Interviewer: What is the target, and where does the binder sit?

Designer: It is an anti-sigma factor antagonist from a Spirochaetota bacterium. The site is a mostly helical surface with adjoining loops. All structures and binding outcomes here are computer predictions, not measurements.

Interviewer: The target sequence is: MKITRKSIDGLVIIKVEGSLVTEHIKQFEKEIYTALEKKNNIIIDFSELSFICSAGLSLLIASHKKAEPKKLKIVITGCSEDIIKLFKLTELDQHLQIKNTIEEARLYISSQ

The starting minibinder, 70 residues long, is: SPENLSLEEAEELFRQALKPVAFESSPEDVEKAREKFLSSLSPEQLKRIEELVEKNPDSSLYLLYAAMTN

A model of the two together, with the target as the first chain:
Amino acid sequence: MKITRKSIDGLVIIKVEGSLVTEHIKQFEKEIYTALEKKNNIIIDFSELSFICSAGLSLLIASHKKAEPKKLKIVITGCSEDIIKLFKLTELDQHLQIKNTIEEARLYISSQ
Amino acid sequence: SPENLSLEEAEELFRQALKPVAFESSPEDVEKAREKFLSSLSPEQLKRIEELVEKNPDSSLYLLYAAMTN
């Protein structure tokens, strides 16, 4: 698993590659929460994510809840069919902002 | 639950278990809920579920099982 981060135009893009399993959750949490503390909107890029565990699903929900009172947006992009299917099976897609591409995510964030 | 679970029954069982786990507010609560669910399965149920997962790698059950066990 590899996590990379970059700042673009007042937002942070966090890319996750490979399998996000339980042992990786604290590092992913740190990247998200640090960006929120600095008052950045976040794009999470899952275009090279192959797998997410239950603790990762929980972190996505917790992160949205943390961002909401700060008026910050978290948008998830690049999800594979399997990841989208998992979100729908658990009804997480009803609580997450999901876009196909980073550009669509940027447009969503700029329109708020 | 019977040891002859169908694919669809196993999928529903794991879907109902994973949903509340995903909405827990802390890592401790996530781990506790995972352990509670997995320990509630009999050895015969777990064997049957693992057979279903192995035979159905493209299934919803595969995704749900992997999320709960990793």

Binder Ser60, in helix 4, touches target Leu89. Does S60Y weaken the interaction?

Designer: Yes, it is predicted to. Tyrosine keeps that contact and reaches target Lys85, but the ring may be too bulky here. The start remains our reference, the best design so far.

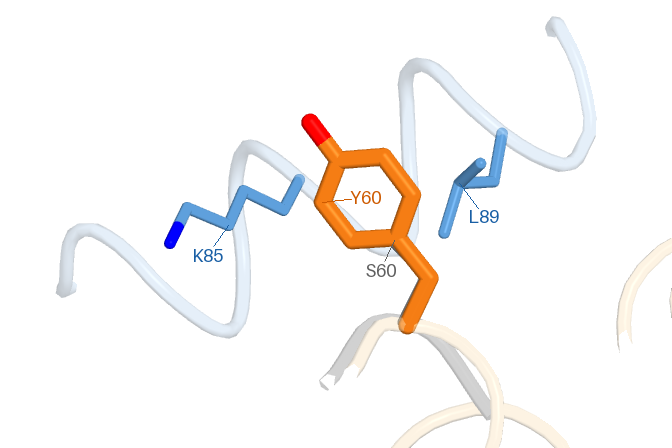
S60Y beside target Lys85 and Leu89, with the old side chain gray, the new one orange and target residues blue. Throughout, dashed lines are the polar contacts of just the one model drawn; the text goes by what most predictions agree on, which may be fewer bonds.

Interviewer: Binder Glu24 has a backbone hydrogen bond to target Ser58, Val30 meets target Ala55, and Leu63 lies against target Asp82 and Lys85. Gain, loss or no change from E24K/V30A/L63K?

Designer: No real change is predicted, so the reference stays. Lys24 keeps the bond, Ala30 only grazes the target, and Lys63 forms a salt bridge with Asp82. New contacts from binder Ser26, Pro27 and Glu31 may offset the lost valine packing.

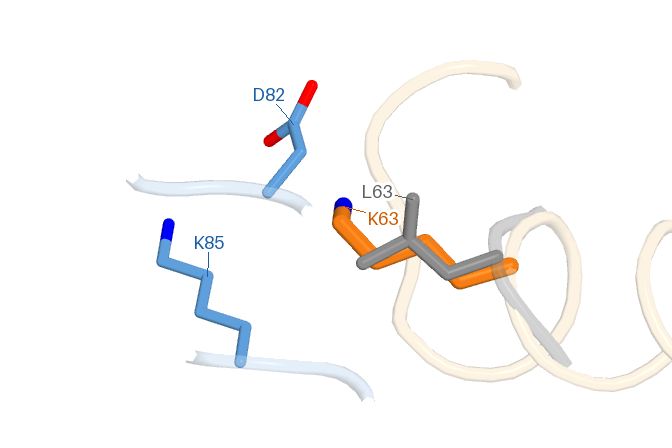
L63K beside target Asp82 and Lys85.

Interviewer: Binder Ala22, in helix 1, touches target Leu57. Does A22I make a better or a worse binder?

Designer: A better one, by prediction, and it becomes the reference. Isoleucine keeps Leu57 and adds target Thr90 and Leu92, although binder Leu18 loses Leu57. The larger hydrophobic side chain probably fills space that alanine leaves empty.

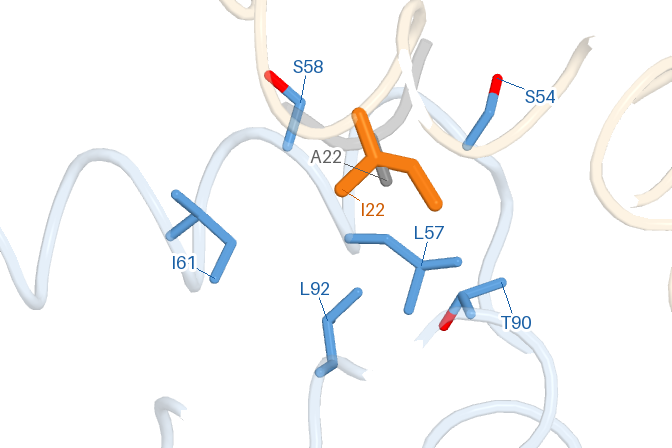
A22I among target Ser54, Leu57, Ser58, Ile61, Thr90 and Leu92.

Interviewer: Binder Val21 grazes target Ser54 and Ser58, while binder Leu38 and Glu50 have no lasting target contact. If the reference acquires V21I/L38F/E50R, which way would binding move?

Designer: Upward, the model suggests, and all three carry forward with A22I. None of the new residues consistently touches the target, so contacts don't explain the gain. They might steady the binder's fold, but none can be credited individually.

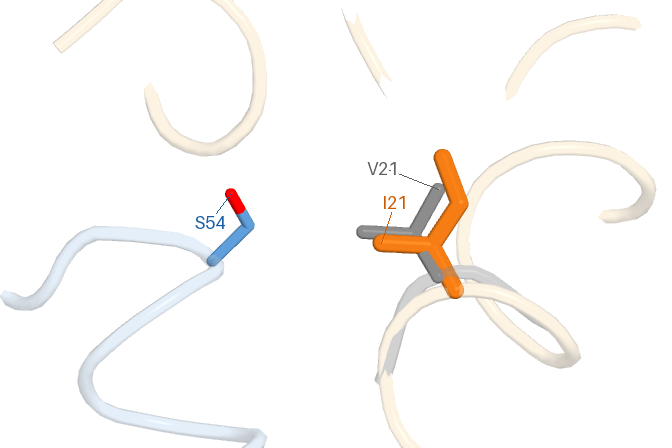
V21I near target Ser54.

Interviewer: Back to binder Leu63, against target Asp82 and Lys85. Does L63K alone strengthen or weaken the complex?

Designer: Neither, as modelled, so leucine stays. Lysine keeps both contacts and makes a salt bridge with Asp82, but sits near the positive Lys85. Attraction and repulsion may cancel.

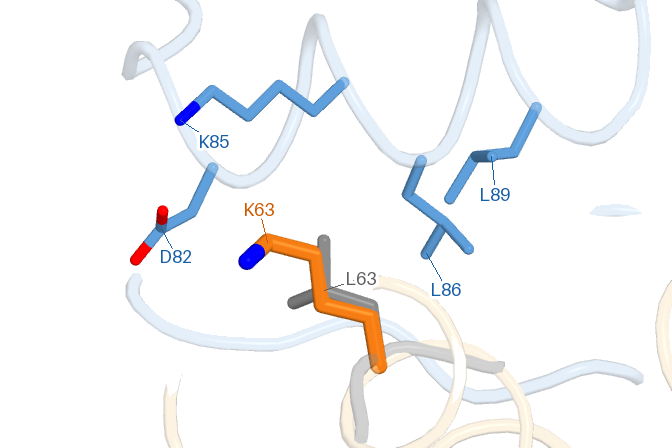
L63K with target Asp82, Lys85, Leu86 and Leu89.

Interviewer: Binder Pro27, in helix 2, rests against target Ser58 and Leu59; binder Leu41 and Ile49 lack steady target partners. Does P27D/L41T/I49V weaken the interaction?

Designer: Yes, predicted binding weakens, and the set is dropped. None of the new residues holds on to the target, and binder Val30 loses target Ser54. Lost proline packing is a plausible cause, though the other substitutions could disturb the fold.

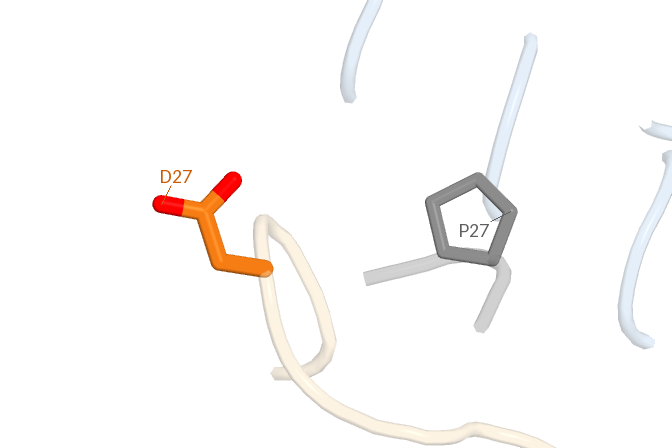
P27D, with the old binder laid onto the new pose and no target residue close enough to draw.

Interviewer: In the current reference, binder Glu24 has no stable target contact. Gain, loss or no change from E24A?

Designer: A computed loss, so glutamate stays. Alanine just brushes target Ser58, whose backbone hydrogen bond with the binder moves from Ser25 to Ile22. That suggests an unfavorable shift at the end of helix 1.

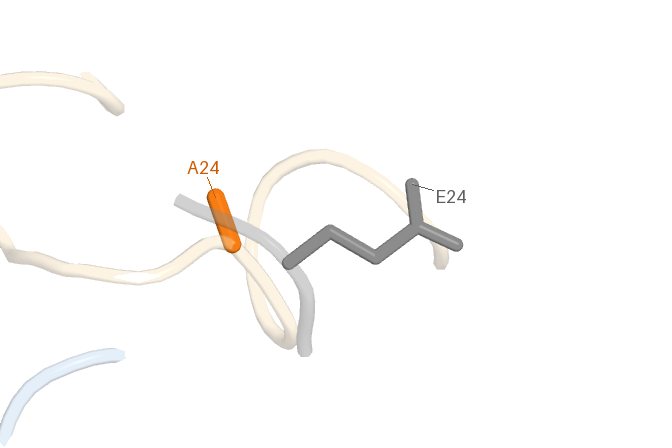
E24A, with no target residue near enough to show.

Interviewer: Now E24A/S60E/L63K combines that substitution with changes at binder Ser60, touching target Leu89, and Leu63, touching target Asp82 and Lys85. Better binder or worse?

Designer: Far worse in the prediction, and not kept. Glu60 retains Leu89, and Lys63 pairs with Asp82 but leaves Lys85. The Ser58 bond shifts again, while binder Arg15 and Lys19 lose target Leu89 and Thr90 respectively. E24A probably contributes, but the combination costs more than it does alone.

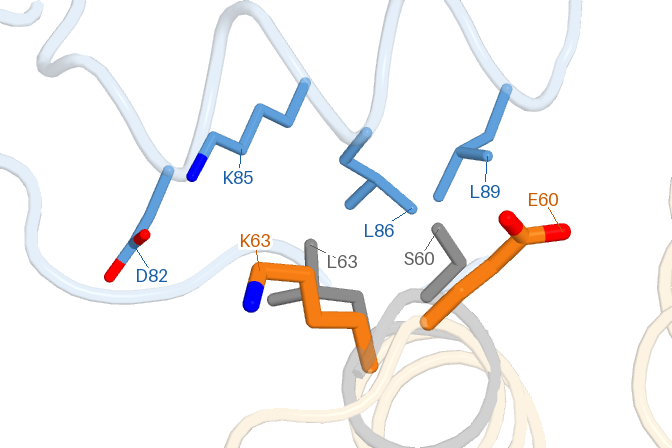
L63K and S60E with target Asp82, Lys85, Leu86 and Leu89.

Interviewer: Binder Pro27 meets target Ser58 and Leu59, and binder Ser59 skims target Lys85. Binder Ala67 touches target Leu86 and hydrogen-bonds, backbone to backbone, with target Ser54. Where would P27K/S59P/A67G send binding?

Designer: Sharply downward, the model predicts, so the reference stands. It finds no reliable placement for this binder, leaving no new contacts to interpret. Glycine may loosen helix 4 and give up the Leu86 contact, but adding or removing a proline could matter too.

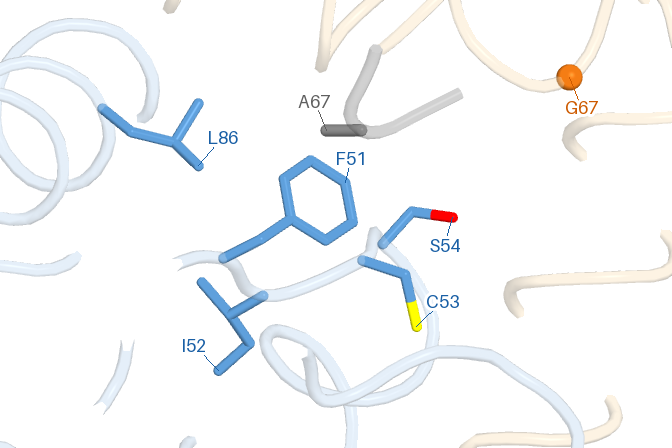
A67G, with the variant laid onto the earlier design's pose, near target Phe51, Ile52, Cys53, Ser54 and Leu86.

Interviewer: Binder Val30, in helix 2, sits against target Ser54 and Ala55. Does V30K strengthen or weaken the complex?

Designer: It weakens the modelled complex and is dropped. Lysine trades those contacts for target Ser58, forming a hydrogen bond. Binder Ser25 loses its own bond there, and binder Lys19 and Pro27 lose some packing. Compact valine seems to fit better than a long, charged chain.

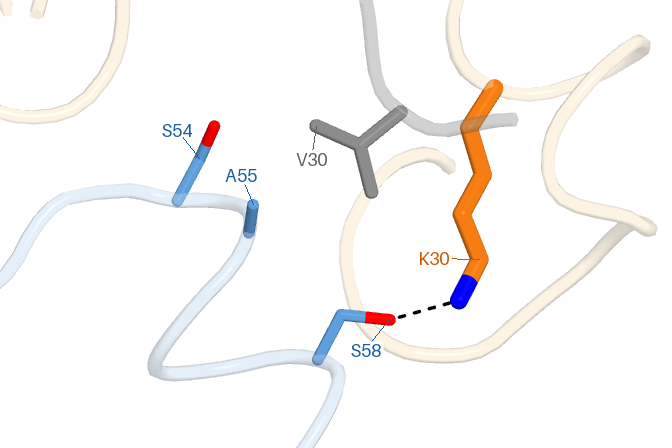
V30K with target Ser54, Ala55 and Ser58.

Interviewer: Binder Ser42 lies in a loop with no regular target contact. Does S42K weaken the interaction?

Designer: No, predicted binding is essentially unaffected, probably because lysine doesn't engage the target either. Serine stays.

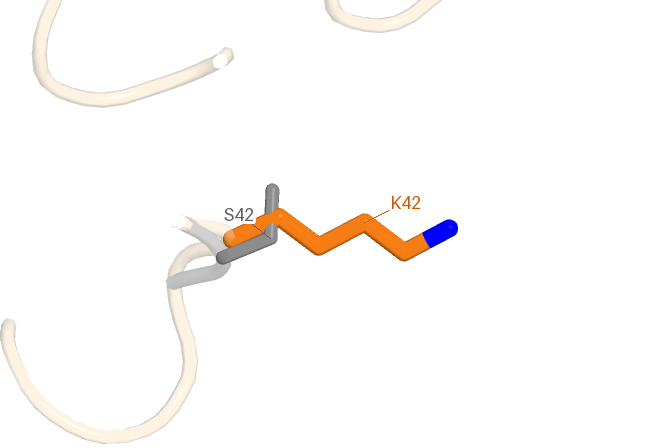
S42K, with no target residue within drawing range.

Interviewer: Binder Phe23, in helix 1, nestles against target Ile61, Leu92 and His95. Gain, loss or no change from F23Y?

Designer: No appreciable computed change, so phenylalanine stays. Tyrosine keeps Ile61 and His95, exchanging the Leu92 packing for hydrogen bonds to the target backbone at Thr90, Glu91 and Leu92. Those may only repay the cost of taking its hydroxyl out of water.

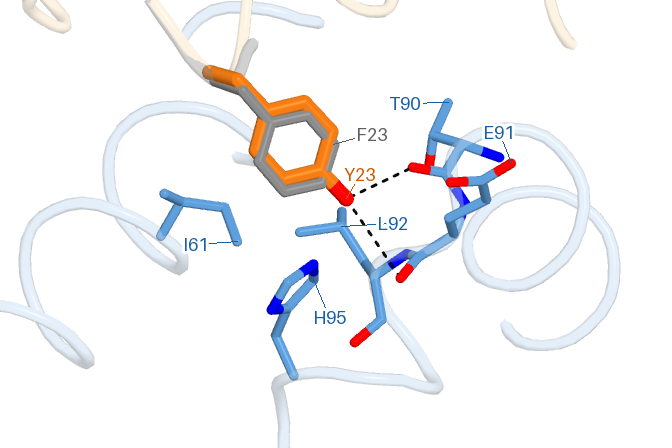
F23Y with target Ile61, Thr90, Glu91, Leu92 and His95.

Interviewer: Binder Phe14 has no steady target partner, Leu63 meets target Asp82 and Lys85, and Ala66 touches target Phe51. Is the binder better or worse with F14Y/L63K/A66N?

Designer: Worse, by prediction, and the set is discarded. Tyr14 stays unengaged, Lys63 again sits by both charges while adding target Leu89, and Asn66 keeps Phe51. Since L63K alone is neutral, a polar asparagine against that ring is a reasonable suspect, though F14Y or the combination could be responsible.

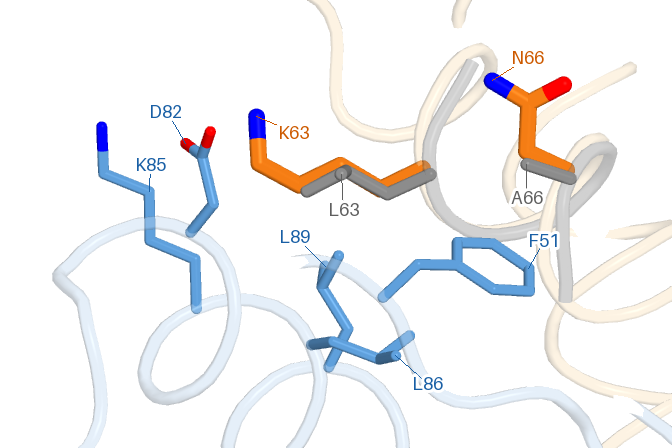
L63K and A66N with target Phe51, Asp82, Lys85, Leu86 and Leu89.

Interviewer: Binder Leu18 contacts target Ser54 and Thr90, Ser59 skims target Lys85, and Ser60 touches target Leu89. If the reference takes L18W/S59Q/S60M, which way would binding go?

Designer: It is expected to fall steeply, so none is kept. Trp18 adds target Leu57, Gln59 has no lasting contact, and Met60 keeps Leu89. However, binder Arg15 loses Leu89, and binder Lys19 loses its packing against target Thr90 and Glu91. Tryptophan may wedge helix 1 aside, though its effect isn't isolated.

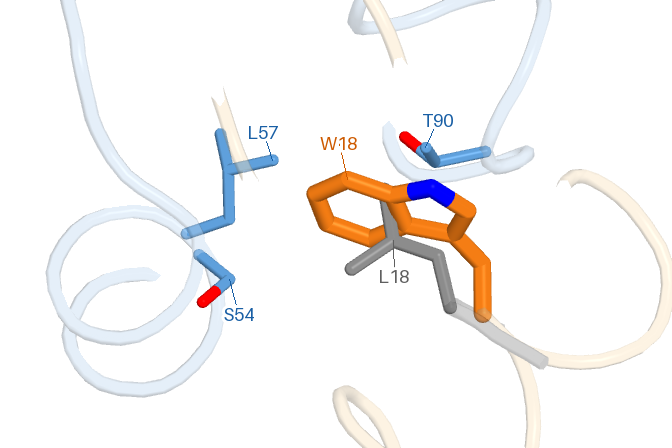
L18W with target Ser54, Leu57 and Thr90.

Interviewer: Take binder Ser60, against target Leu89, by itself. Does S60E strengthen or weaken the complex?

Designer: Neither, in the prediction, and serine stays. Glutamate keeps the same contact. The position tolerates some extra length and charge, so tyrosine's trouble may be its rigid ring. S60E alone also cannot explain the large loss with E24A/S60E/L63K.

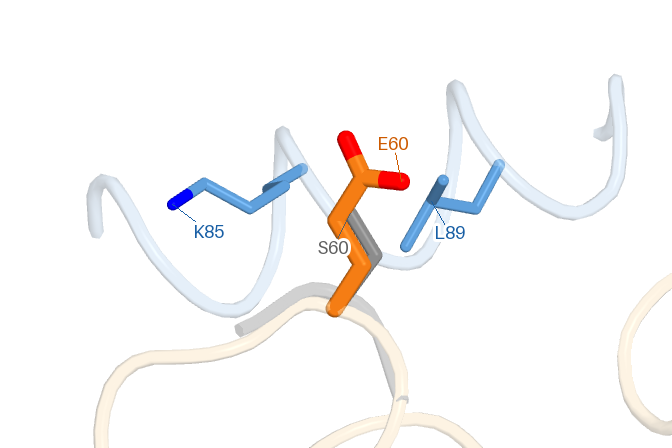
S60E beside target Lys85 and Leu89.

Interviewer: Binder Arg15 leans on target Leu89, Leu63 on target Asp82 and Lys85, and Ala66 on target Phe51. Does R15W/L63E/A66V weaken the interaction?

Designer: Yes, the predicted loss is large, and the reference holds. Trp15 moves to target Thr90 and Glu91, where binder Leu18 and Lys19 lose packing. Glu63 only grazes target Leu86 and Leu89, perhaps repelled by Asp82, while Val66 keeps Phe51. Any of the three could contribute.

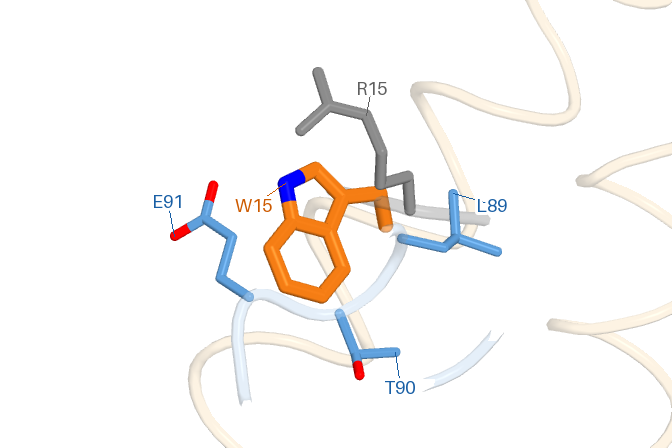
R15W with target Leu89, Thr90 and Glu91.

Interviewer: The binder's terminal Asn70 touches target Phe51 and forms backbone hydrogen bonds with target Thr22. Gain, loss or no change from N70Q?

Designer: No meaningful change is predicted, so asparagine stays. Glutamine preserves those contacts, probably because backbone bonds depend little on the side chain.

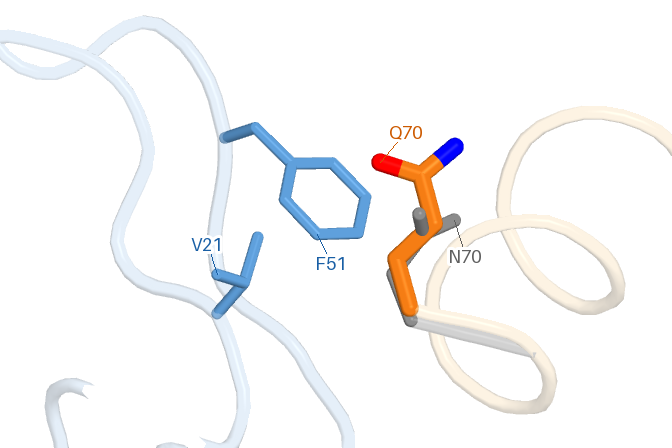
N70Q near target Val21 and Phe51.

Interviewer: Which design is best overall?

Designer: The one carrying V21I/A22I/L38F/E50R. It is predicted to bind far better than the start, and the model is confident of its interface.

Its sequence is: SPENLSLEEAEELFRQALKPIIFESSPEDVEKAREKFFSSLSPEQLKRIRELVEKNPDSSLYLLYAAMTN

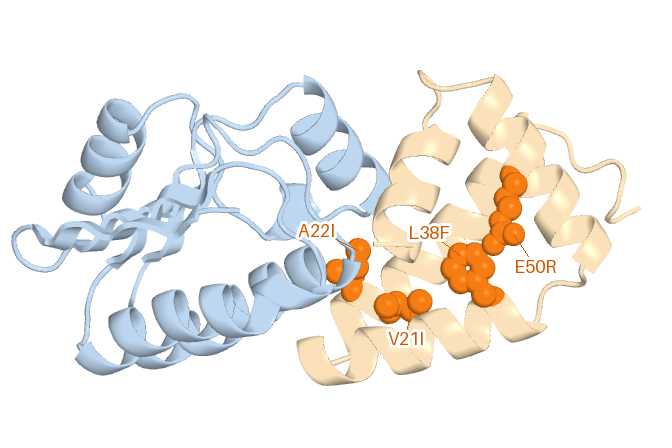
The final complex, with the target pale blue, the binder pale orange and side chains that differ from the start as orange spheres.

Interviewer: So what does this target want from a binder?

Designer: The predictions favor a hydrophobic face on helix 1: isoleucine at 22 against target Leu57, Thr90 and Leu92, an aromatic ring at 23 against target Ile61 and His95, and leucine at 18. Beside them, binder Arg15 covers target Leu89, and binder Lys19 forms a salt bridge with target Glu91.

On helix 2, they favor compact Pro27 and Val30 along target Ser54, Ala55, Ser58 and Leu59. On helix 4, binder Leu64 meets target Leu89, while alanines at 66 and 67 fit against target Phe51 and Leu86. Backbone hydrogen bonds link binder Ser25, Ala67 and Asn70 to target Ser58, Ser54 and Thr22 respectively. Binder position 60 accepts serine or glutamate, and 63 leucine or lysine. Binder Glu24 and the Ile21, Phe38 and Arg50 group are worth keeping despite lacking steady contacts.

The predictions disfavor tyrosine at 60, lysine at 30 and alanine at 24. Tryptophan at 15 or 18, charge at 27, larger residues at 66 and glycine at 67 are suspect, though seen only in combinations. Adding a salt bridge or hydrogen bond brings no predicted gain by itself here; the clearest gain comes from fuller hydrophobic packing at position 22.